# Designing a minibinder for a TetR-like C-terminal domain

A lone tryptophan, set in a helix among leucines and phenylalanines, marks the binding site on this target, a TetR-like C-terminal domain-containing protein from Actinomycetes. The binder is a helical miniprotein of 82 residues. Every structure and every effect on binding described here comes from computation, not from experiment.

Target sequence: MFTHIVDLPFATAEAPPALQEAFGELRETVRPLVRDDETEADLEALTEVFWGGLHGLVTLTRNGRFRPEHHDRRMALLLDRLSR

Starting binder: HSEEEIIKMAKKAKKLAKKAIEQLEEKGLEVSEDIKETIYIALYFPVFKRAKELGVDLDKVKEVLGDDDEITDFVYNLFKRQ

A model of the two together, with the target as the first chain:
């Protein structure tokens, strides 16, 4: 059975070392957004949300599912709301 | 001083993005253009964010990551736009 390309193991121990490191860099960028009463598991999940948002916006725009003229605006809003 | 830190961070991000893609391909996975773009954006965004926080010229970051690189230009413009 073939592994589907869209189900890449980004945040798991099965991810390649460099991809795990890349996810870690993103996690550290997201860390200031985590509230004082949130846990390390919440940080991990938020990082996955941020990654999923990036991937979804890129994929849906490339596949013609989203209007291309909004791509810059969608990405700016995502990055602003999730890096604020 | 802060510029040196940002230049080092940018060079690391560029190398890491390439290595992540290479390691996925080594596992036999076909890495689509949308996955490559996602990886580059995810790693370039922190560099530009940190550069802006430290007051480092974003043009220096763009120069290190690659002039005429479409993904670099995209992230640069997200931060240059005020």
């Amino acid at each position: 059975m073939f592994t589907h390309i869209v189900d890449l193991p980004f945040a798991t121990a099965e991810a390649p070392p460099a991809l795990q490191e890349a996810f870690g860099e993103l996690r550290e960028t997201v860390r200031p957004l985590v509230r004082d009463d949130e846990t390390e598991a919440d940080l991990e999940a938020l990082t996955e949300v941020f990654w999923g948002g990036l991937h979804g916006l890129v994929t849906l725009t490339r596949n013609g599912r989203f209007r291309p003229e909004h791509h810059d605006r969608r990405m700016a809003l995502l990055l602003d709301r999730l890096s604020r | 001083h802060s510029e040196e830190e940002i230049i080092k961070m940018a060079k690391k991000a560029k190398k890491l993005a390439k290595k992540a893609i290479e390691q996925l391909e080594e596992k036999g996975l076909e890495v689509s253009e949308d996955i490559k773009e996602t990886i580059y954006i995810a790693l370039y965004f922190p560099v530009f964010k940190r550069a802006k926080e430290l007051g480092v010229d974003l043009d220096k970051v763009k120069e290190v990551l690659g002039d005429d690189d479409e993904i670099t230009d995209f992230v640069y413009n997200l931060f240059k736009r005020q």

The binder's helix 2 lies across the target's Trp51, Leu54 and His55. Its helix 1 follows the target from Pro16 to Glu25, and its helix 4 reaches the region around target Met75. Each variant makes substitutions in the binder and is compared with the parent sequence, meaning the best design so far.

Variant 1. What does Leu16His do in helix 1? Prediction: The modelled interface deteriorates sharply. Leucine rests against the target's Ala18, Glu21 and Ala22. Histidine hydrogen-bonds to Glu21 but leaves the alanines, and binder Lys12 loses its salt bridge to that glutamate. The polar contact seems a poor exchange for covering a nonpolar patch.

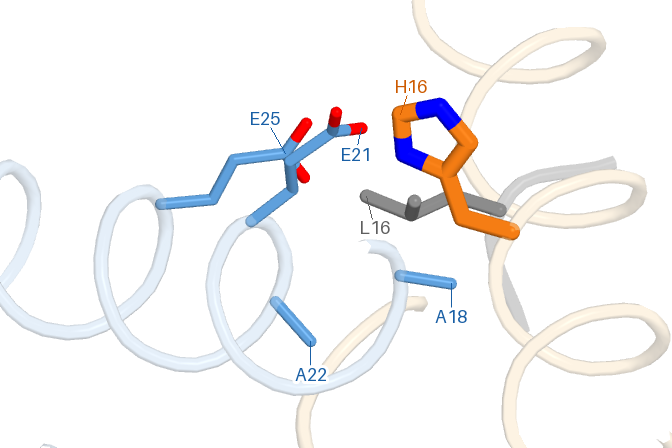
Leu16His beside target Ala18, Glu21, Ala22 and Glu25, with the old side chain in gray, the new one in orange and target residues in blue. In every panel, a dashed line is a polar contact in that particular model; the discussion ignores those that don't recur across predictions.

Variant 2. Does Glu30Asp, which shortens an acidic loop residue, matter? Prediction: Binding is essentially unchanged, and the parent sequence stays. Glutamate only grazes target Ile5 and aspartate has no lasting contact, so little appears to be at stake.

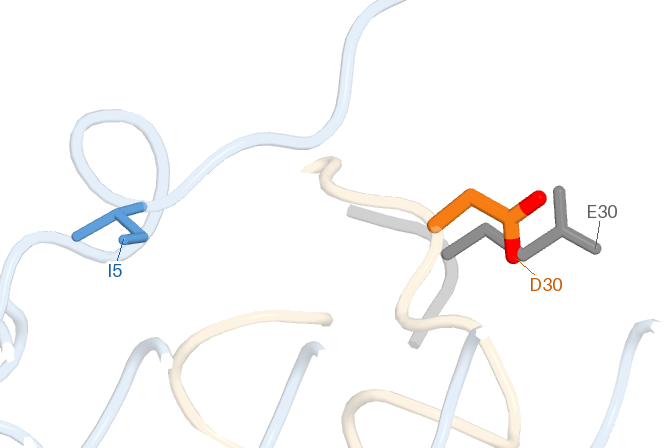
Glu30Asp with target Ile5.

Variant 3. How does Leu16Arg fare next to the target's glutamates? Prediction: It is a much poorer predicted binder. Arginine forms a salt bridge with target Glu25 but gives up leucine's packing on Ala18, Glu21 and Ala22. The binder shifts, and its Lys12 loses the salt bridges to Glu21 and Glu25. The new charge may simply displace a partner those residues already had.

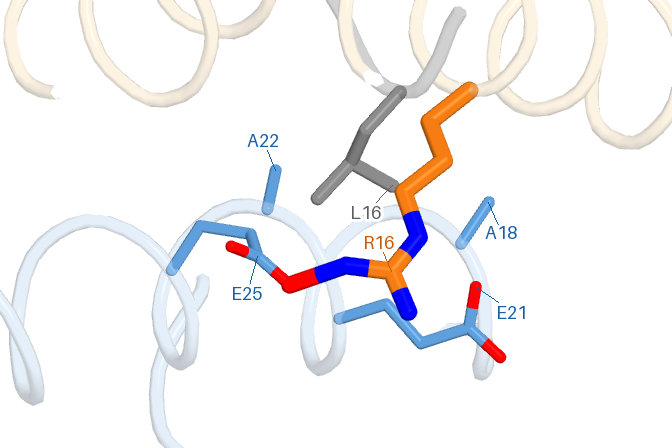
Leu16Arg with target Ala18, Glu21, Ala22 and Glu25.

Variant 4. What follows from Gln23Ile/Phe74Asn, in helices 1 and 4? Prediction: The variant is far less likely to bind, by the model, and has no reliable placement on the target. In the parent sequence, Gln23 hydrogen-bonds to the backbone of target Ala18, which an isoleucine side chain cannot do. Phe74 covers target His71, Asp72 and Met75 with a ring that asparagine lacks. Either loss could be responsible.

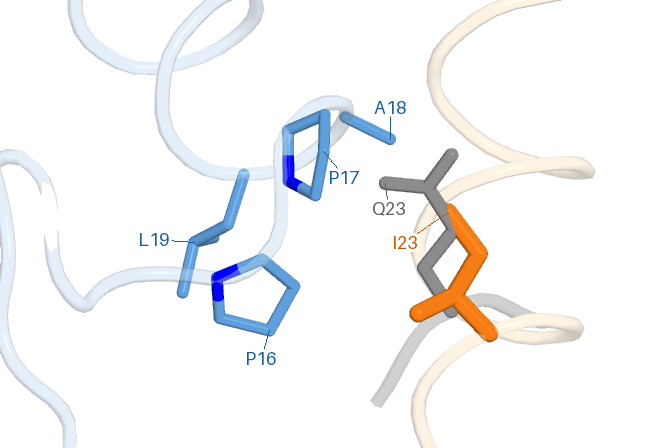
Gln23Ile with target Pro16, Pro17, Ala18 and Leu19.

Variant 5. What is the effect of trimming a methylene from helix 2 with Ile39Val? Prediction: The substitution is predicted to weaken binding. Isoleucine packs against target Trp51, whereas valine only brushes Leu19, and the binder settles into a different position. The extra carbon is probably needed to reach the tryptophan.

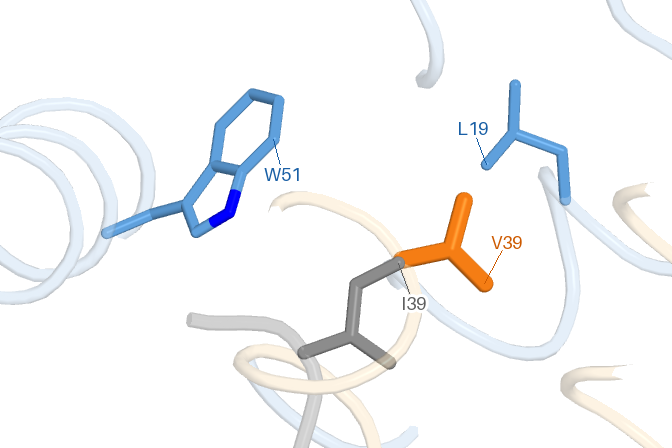
Ile39Val with target Leu19 and Trp51.

Variant 6. What happens when Ala20Met/Val31Leu enlarges two nonpolar residues? Prediction: The pair comes out far behind in the prediction, with no dependable bound arrangement. The binder's Ala20 sits against target Ala18 and Leu19, while its loop residue Val31 scarcely meets Ile5. Methionine may crowd a close fit, but its effect cannot be separated from the leucine's.

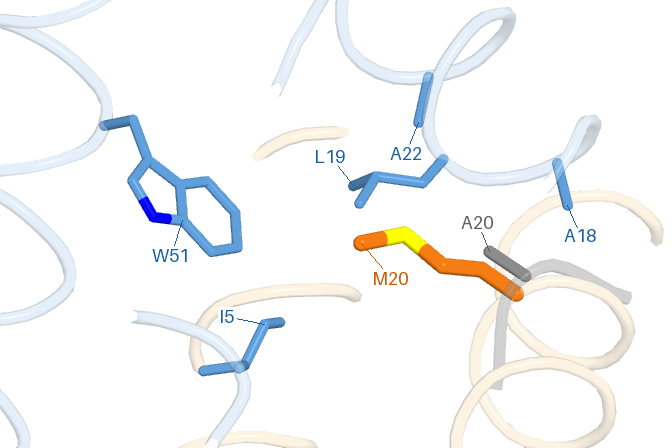
Ala20Met with target Ile5, Ala18, Leu19, Ala22 and Trp51.

Variant 7. How does the interface respond to Pro46Val/Leu78Tyr, in helices 2 and 4? Prediction: The modelled interface improves greatly, and this becomes the parent sequence. Proline touches only target Thr29; valine adds Glu25 and Leu26 and restores a backbone NH to the helix. At binder position 78, leucine packs on target Met75 and Ala76. Tyrosine instead lies along Ala76, Leu79 and Asp80, hydrogen-bonding to both the side chain and the backbone of Asp80. Broader packing and new polar anchoring are both plausible causes, so the credit is shared.

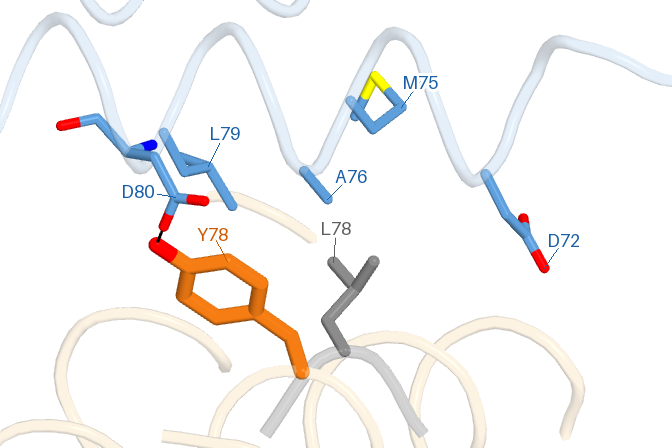
Leu78Tyr with target Asp72, Met75, Ala76, Leu79 and Asp80.

Variant 8. What does Thr38Ile do at the center of the site? Prediction: The result is a poorer predicted binder. Isoleucine keeps threonine's contacts with target Trp51, Leu54 and His55 and adds Val58. Nearby, binder Asp34 leaves target Thr59 for a salt bridge with Arg62. The contacts do not clearly explain the decline, though extra bulk may disturb how helix 2 sits.

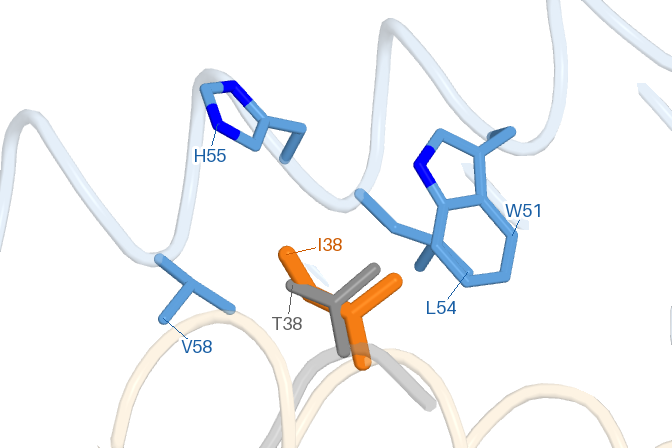
Thr38Ile with target Trp51, Leu54, His55 and Val58.

Variant 9. How does a negative charge, introduced by Leu16Asp, play out? Prediction: It is expected to weaken binding severely. Leucine's packing on target Ala18, Glu21 and Ala22 disappears, and aspartate sits close to the like charge of Glu21. Binder Lys12 also loses its salt bridge to target Glu25. Repulsion probably compounds the loss of nonpolar cover seen with histidine and arginine.

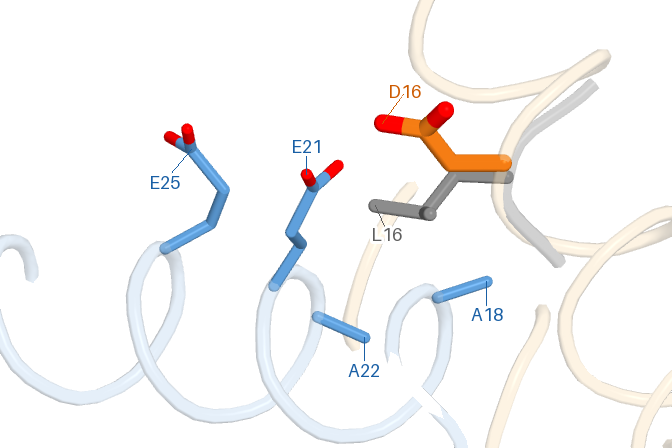
Leu16Asp with target Ala18, Glu21, Ala22 and Glu25.

Variant 10. What comes of Asp34Ala, early in helix 2? Prediction: This variant comes out ahead in the prediction and becomes the parent sequence. Aspartate packs on target Val58 and Thr59 and hydrogen-bonds to Thr59, while alanine merely rests on Thr59. Contacts alone do not explain the gain. Alanine favors helices and avoids the cost of partly burying a charge, which may outweigh the hydrogen bond.

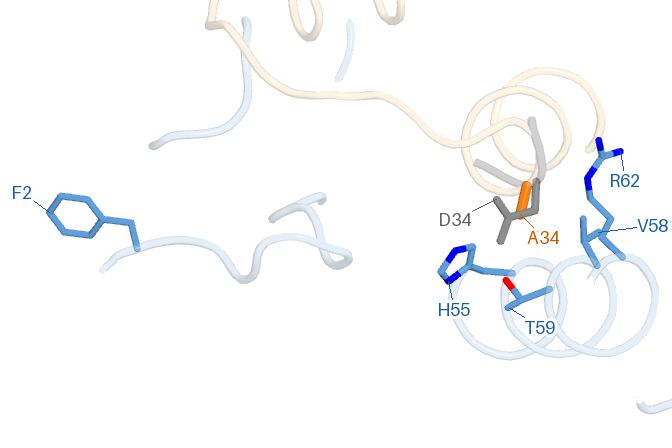
Asp34Ala with target Phe2, His55, Val58, Thr59 and Arg62.

Variant 11. Does the hydroxyl added by Phe45Tyr make a difference? Prediction: The modelled interface holds level, so phenylalanine stays. Either ring packs against target Thr29, Phe50 and Leu79, and tyrosine adds a hydrogen bond to Ser83. That bond may do little more than replace one with water.

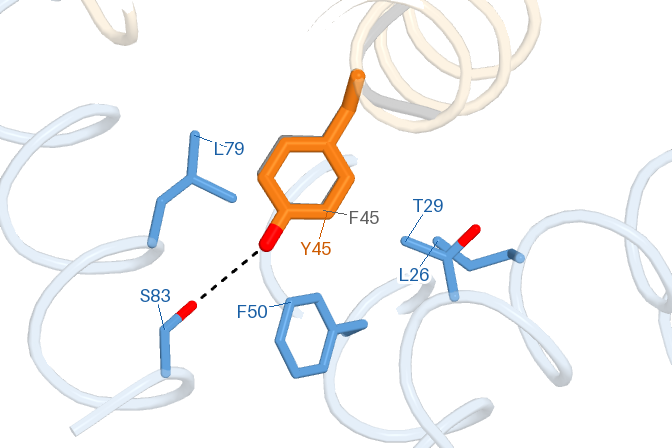
Phe45Tyr with target Leu26, Thr29, Phe50, Leu79 and Ser83.

Variant 12. What about Gly28Ala, in the loop after helix 1? Prediction: It is about as likely to bind, by the model, and is not carried forward. Neither residue keeps in touch with the target, and the loop apparently tolerates the methyl group.

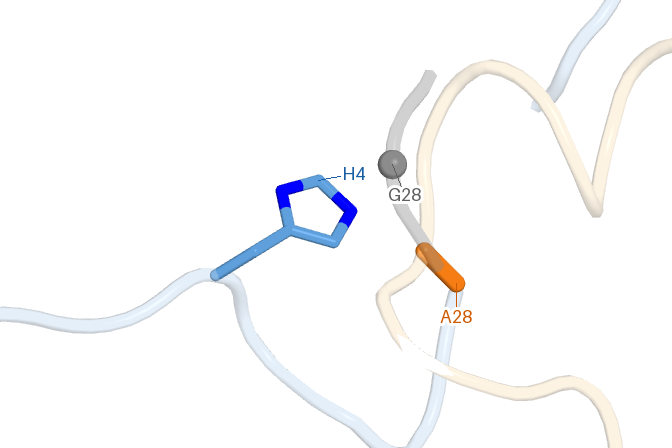
Gly28Ala with target His4.

Variant 13. Where does Leu16Lys/Ile35Leu leave the design? Prediction: It falls behind in the prediction. Lysine forms a salt bridge with target Glu25 but abandons Ala18 and Ala22, and binder Lys12 loses its pairing with Glu21. At binder position 35, isoleucine touches target Leu8, Phe10 and His55, while leucine retains only Phe10. Both substitutions give up nonpolar packing, so either may contribute.

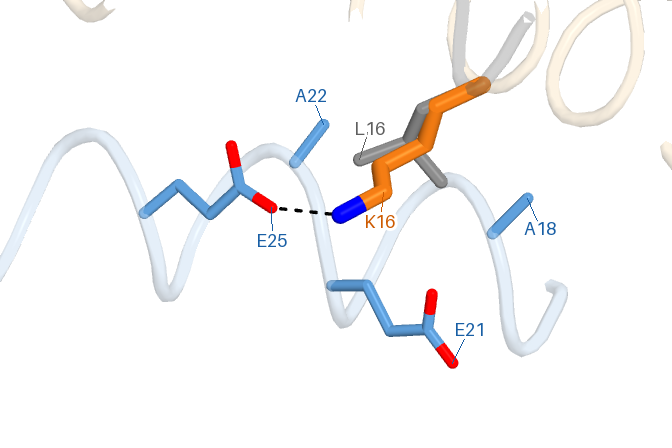
Leu16Lys with target Ala18, Glu21, Ala22 and Glu25.

Variant 14. What results from Glu37Lys/Leu43Ile, both in helix 2? Prediction: The variant is much less likely to bind, by the model. Binder Glu37 forms a salt bridge with target Arg62; lysine still touches Val58 but brings a positive charge up to that arginine. Ile43 keeps leucine's contact with target Ala22 and loses Glu25. The charge reversal is the likelier cause, although it is not tested alone.

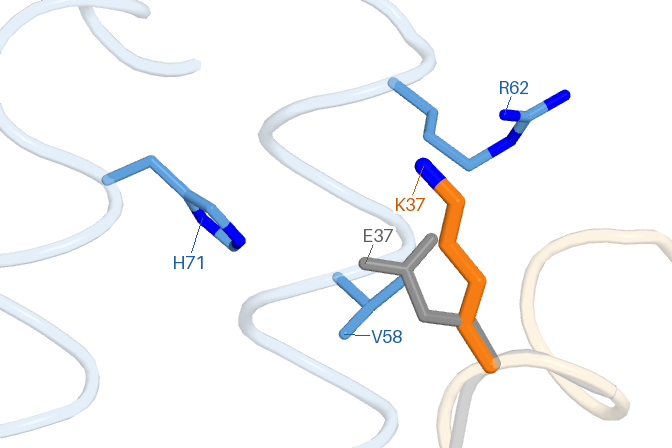
Glu37Lys with target Val58, Arg62 and His71.

Variant 15. How does the charge reversal Glu3Lys, at the start of helix 1, turn out? Prediction: Modelled binding hardly moves, and the parent sequence is retained. Neither side chain has a stable contact with the target, which presumably makes charge unimportant here.

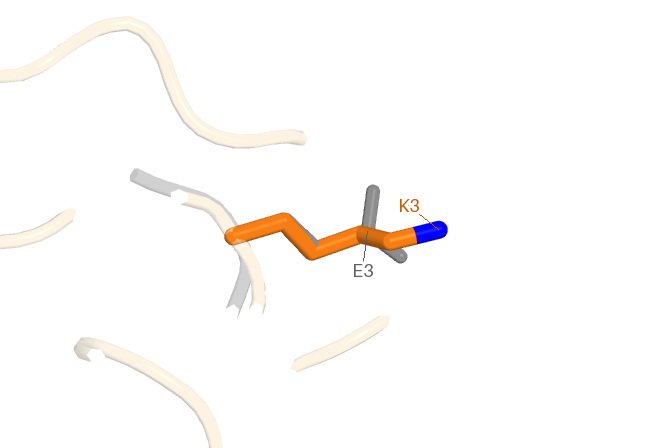
Glu3Lys, with no target residue near enough to be drawn.

Variant 16. What do the two arginines of Lys19Arg/Ala34Arg bring? Prediction: The modelled interface deteriorates markedly. Binder Arg19 touches target Ala18, just as lysine does. Binder Arg34 spreads from alanine's spot on target Thr59 to Val58 and Arg62, and binder Glu33 loses its contact with Arg62. A bulky cation beside the target's arginine is a plausible problem, but the pairing leaves this uncertain.

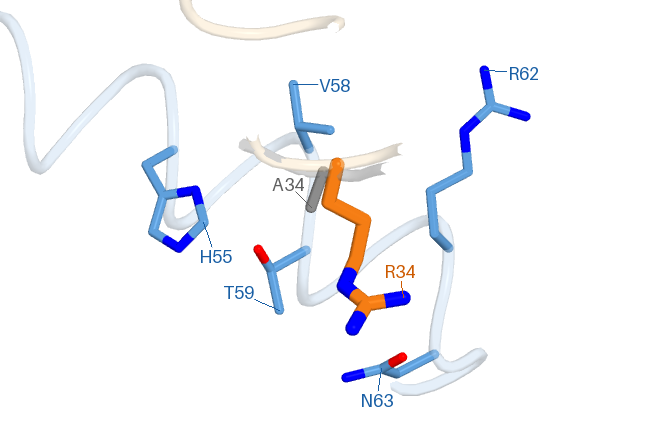
Ala34Arg with target His55, Val58, Thr59, Arg62 and Asn63.

Variant 17. And if arginines replace two nonpolar residues, as in Ile39Arg/Phe74Arg? Prediction: Together they are predicted to weaken binding. Binder Arg39 keeps isoleucine's contacts with target Leu19 and Trp51 and adds Phe10, putting a charge in greasy surroundings. Binder Arg74 gains hydrogen bonds to target His71 and a salt bridge with Asp72, but loses phenylalanine's contact with Leu79. The cost of shedding water from either charge may exceed these gains.

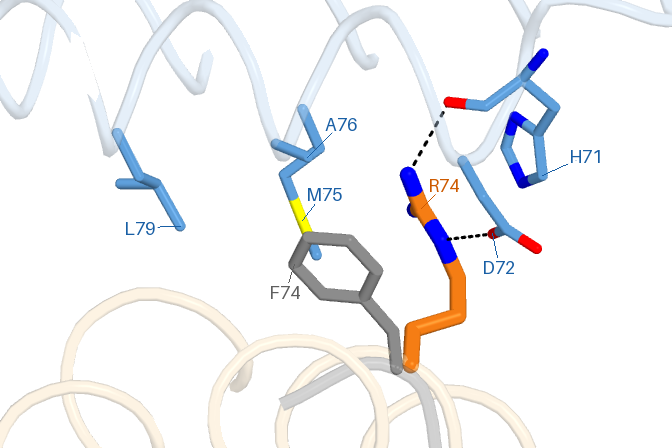
Phe74Arg with target His71, Asp72, Met75, Ala76 and Leu79.

Variant 18. What happens when Thr38Tyr places an aromatic ring by the target's tryptophan? Prediction: This is a far poorer predicted binder. Tyrosine adds target Phe10 to threonine's partners Trp51, Leu54 and His55, but neighboring binder Ile39 loses target Leu19. Since the smaller isoleucine does less harm, the results suggest limited room at binder position 38.

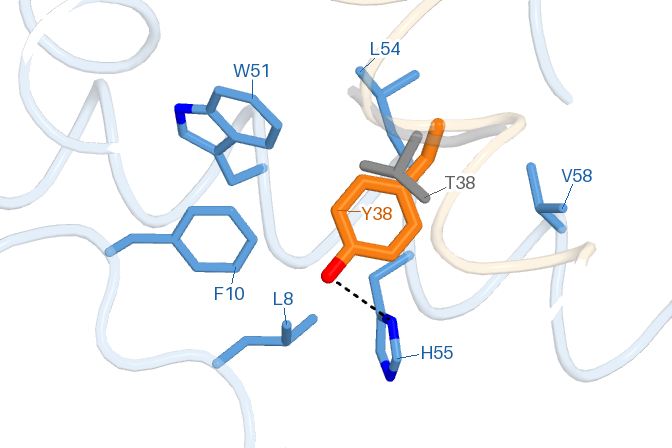
Thr38Tyr with target Leu8, Phe10, Trp51, Leu54, His55 and Val58.

Variant 19. What is the outcome of Gln23Glu/Ile39Lys? Prediction: The pair is less likely to bind, by the model. Glutamate keeps glutamine's contacts with target Pro16 and Ala18, adds Pro17, and hydrogen-bonds to the backbone of Leu19 as well as Ala18. Lysine, like isoleucine, lies against target Leu19 and Trp51, while binder Leu24 loses target Pro16. A charge on the nonpolar patch is again suspect, though neither substitution is isolated.

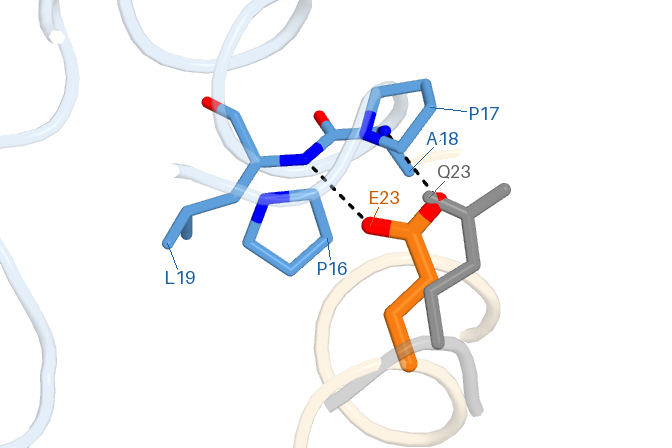
Gln23Glu with target Pro16, Pro17, Ala18 and Leu19.

The best design is variant 10, which carries Asp34Ala/Pro46Val/Leu78Tyr. It is a far better predicted binder than the start, and its interface is modelled with confidence.

Final binder: HSEEEIIKMAKKAKKLAKKAIEQLEEKGLEVSEAIKETIYIALYFVVFKRAKELGVDLDKVKEVLGDDDEITDFVYNYFKRQ

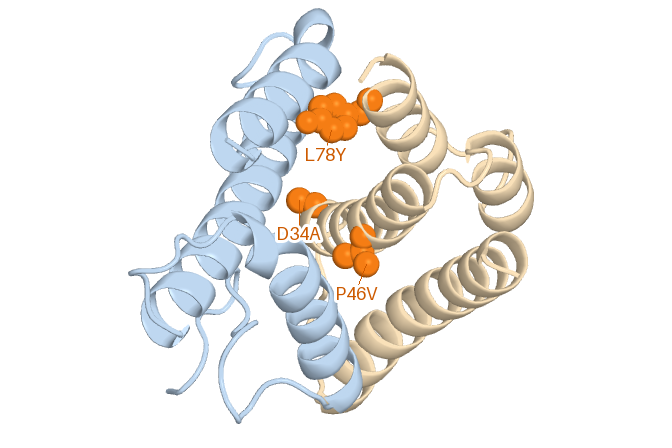
The final complex, with the target in pale blue, the binder in pale orange and side chains that differ from the start as orange spheres.

For this target, the predictions favor a closely fitted, largely nonpolar helix 2. The binder's compact Thr38 and longer Ile39 meet target Trp51, Ile35 covers target Leu8, Phe10 and His55, and an aromatic ring at binder position 45 rests on target Phe50 and Leu79. Alanine is preferred to aspartate at binder position 34. Val46 and Tyr78 are favored as a pair, the valine packing on target Leu26 and Thr29 and the tyrosine hydrogen-bonding to Asp80. In helix 1, leucine at position 16 does better over target Ala18 and Ala22 than any polar or charged replacement tried.

Evidence from paired substitutions is less direct, but supports keeping the binder's small Ala20, its Gln23 at the backbone of target Ala18, its Phe74 on target Met75 and its Glu37 opposite target Arg62. The predictions argue against extra bulk at binder position 38, a shorter or charged side chain at 39, like charges beside target Glu21 or Arg62, and trading nonpolar packing for a new salt bridge.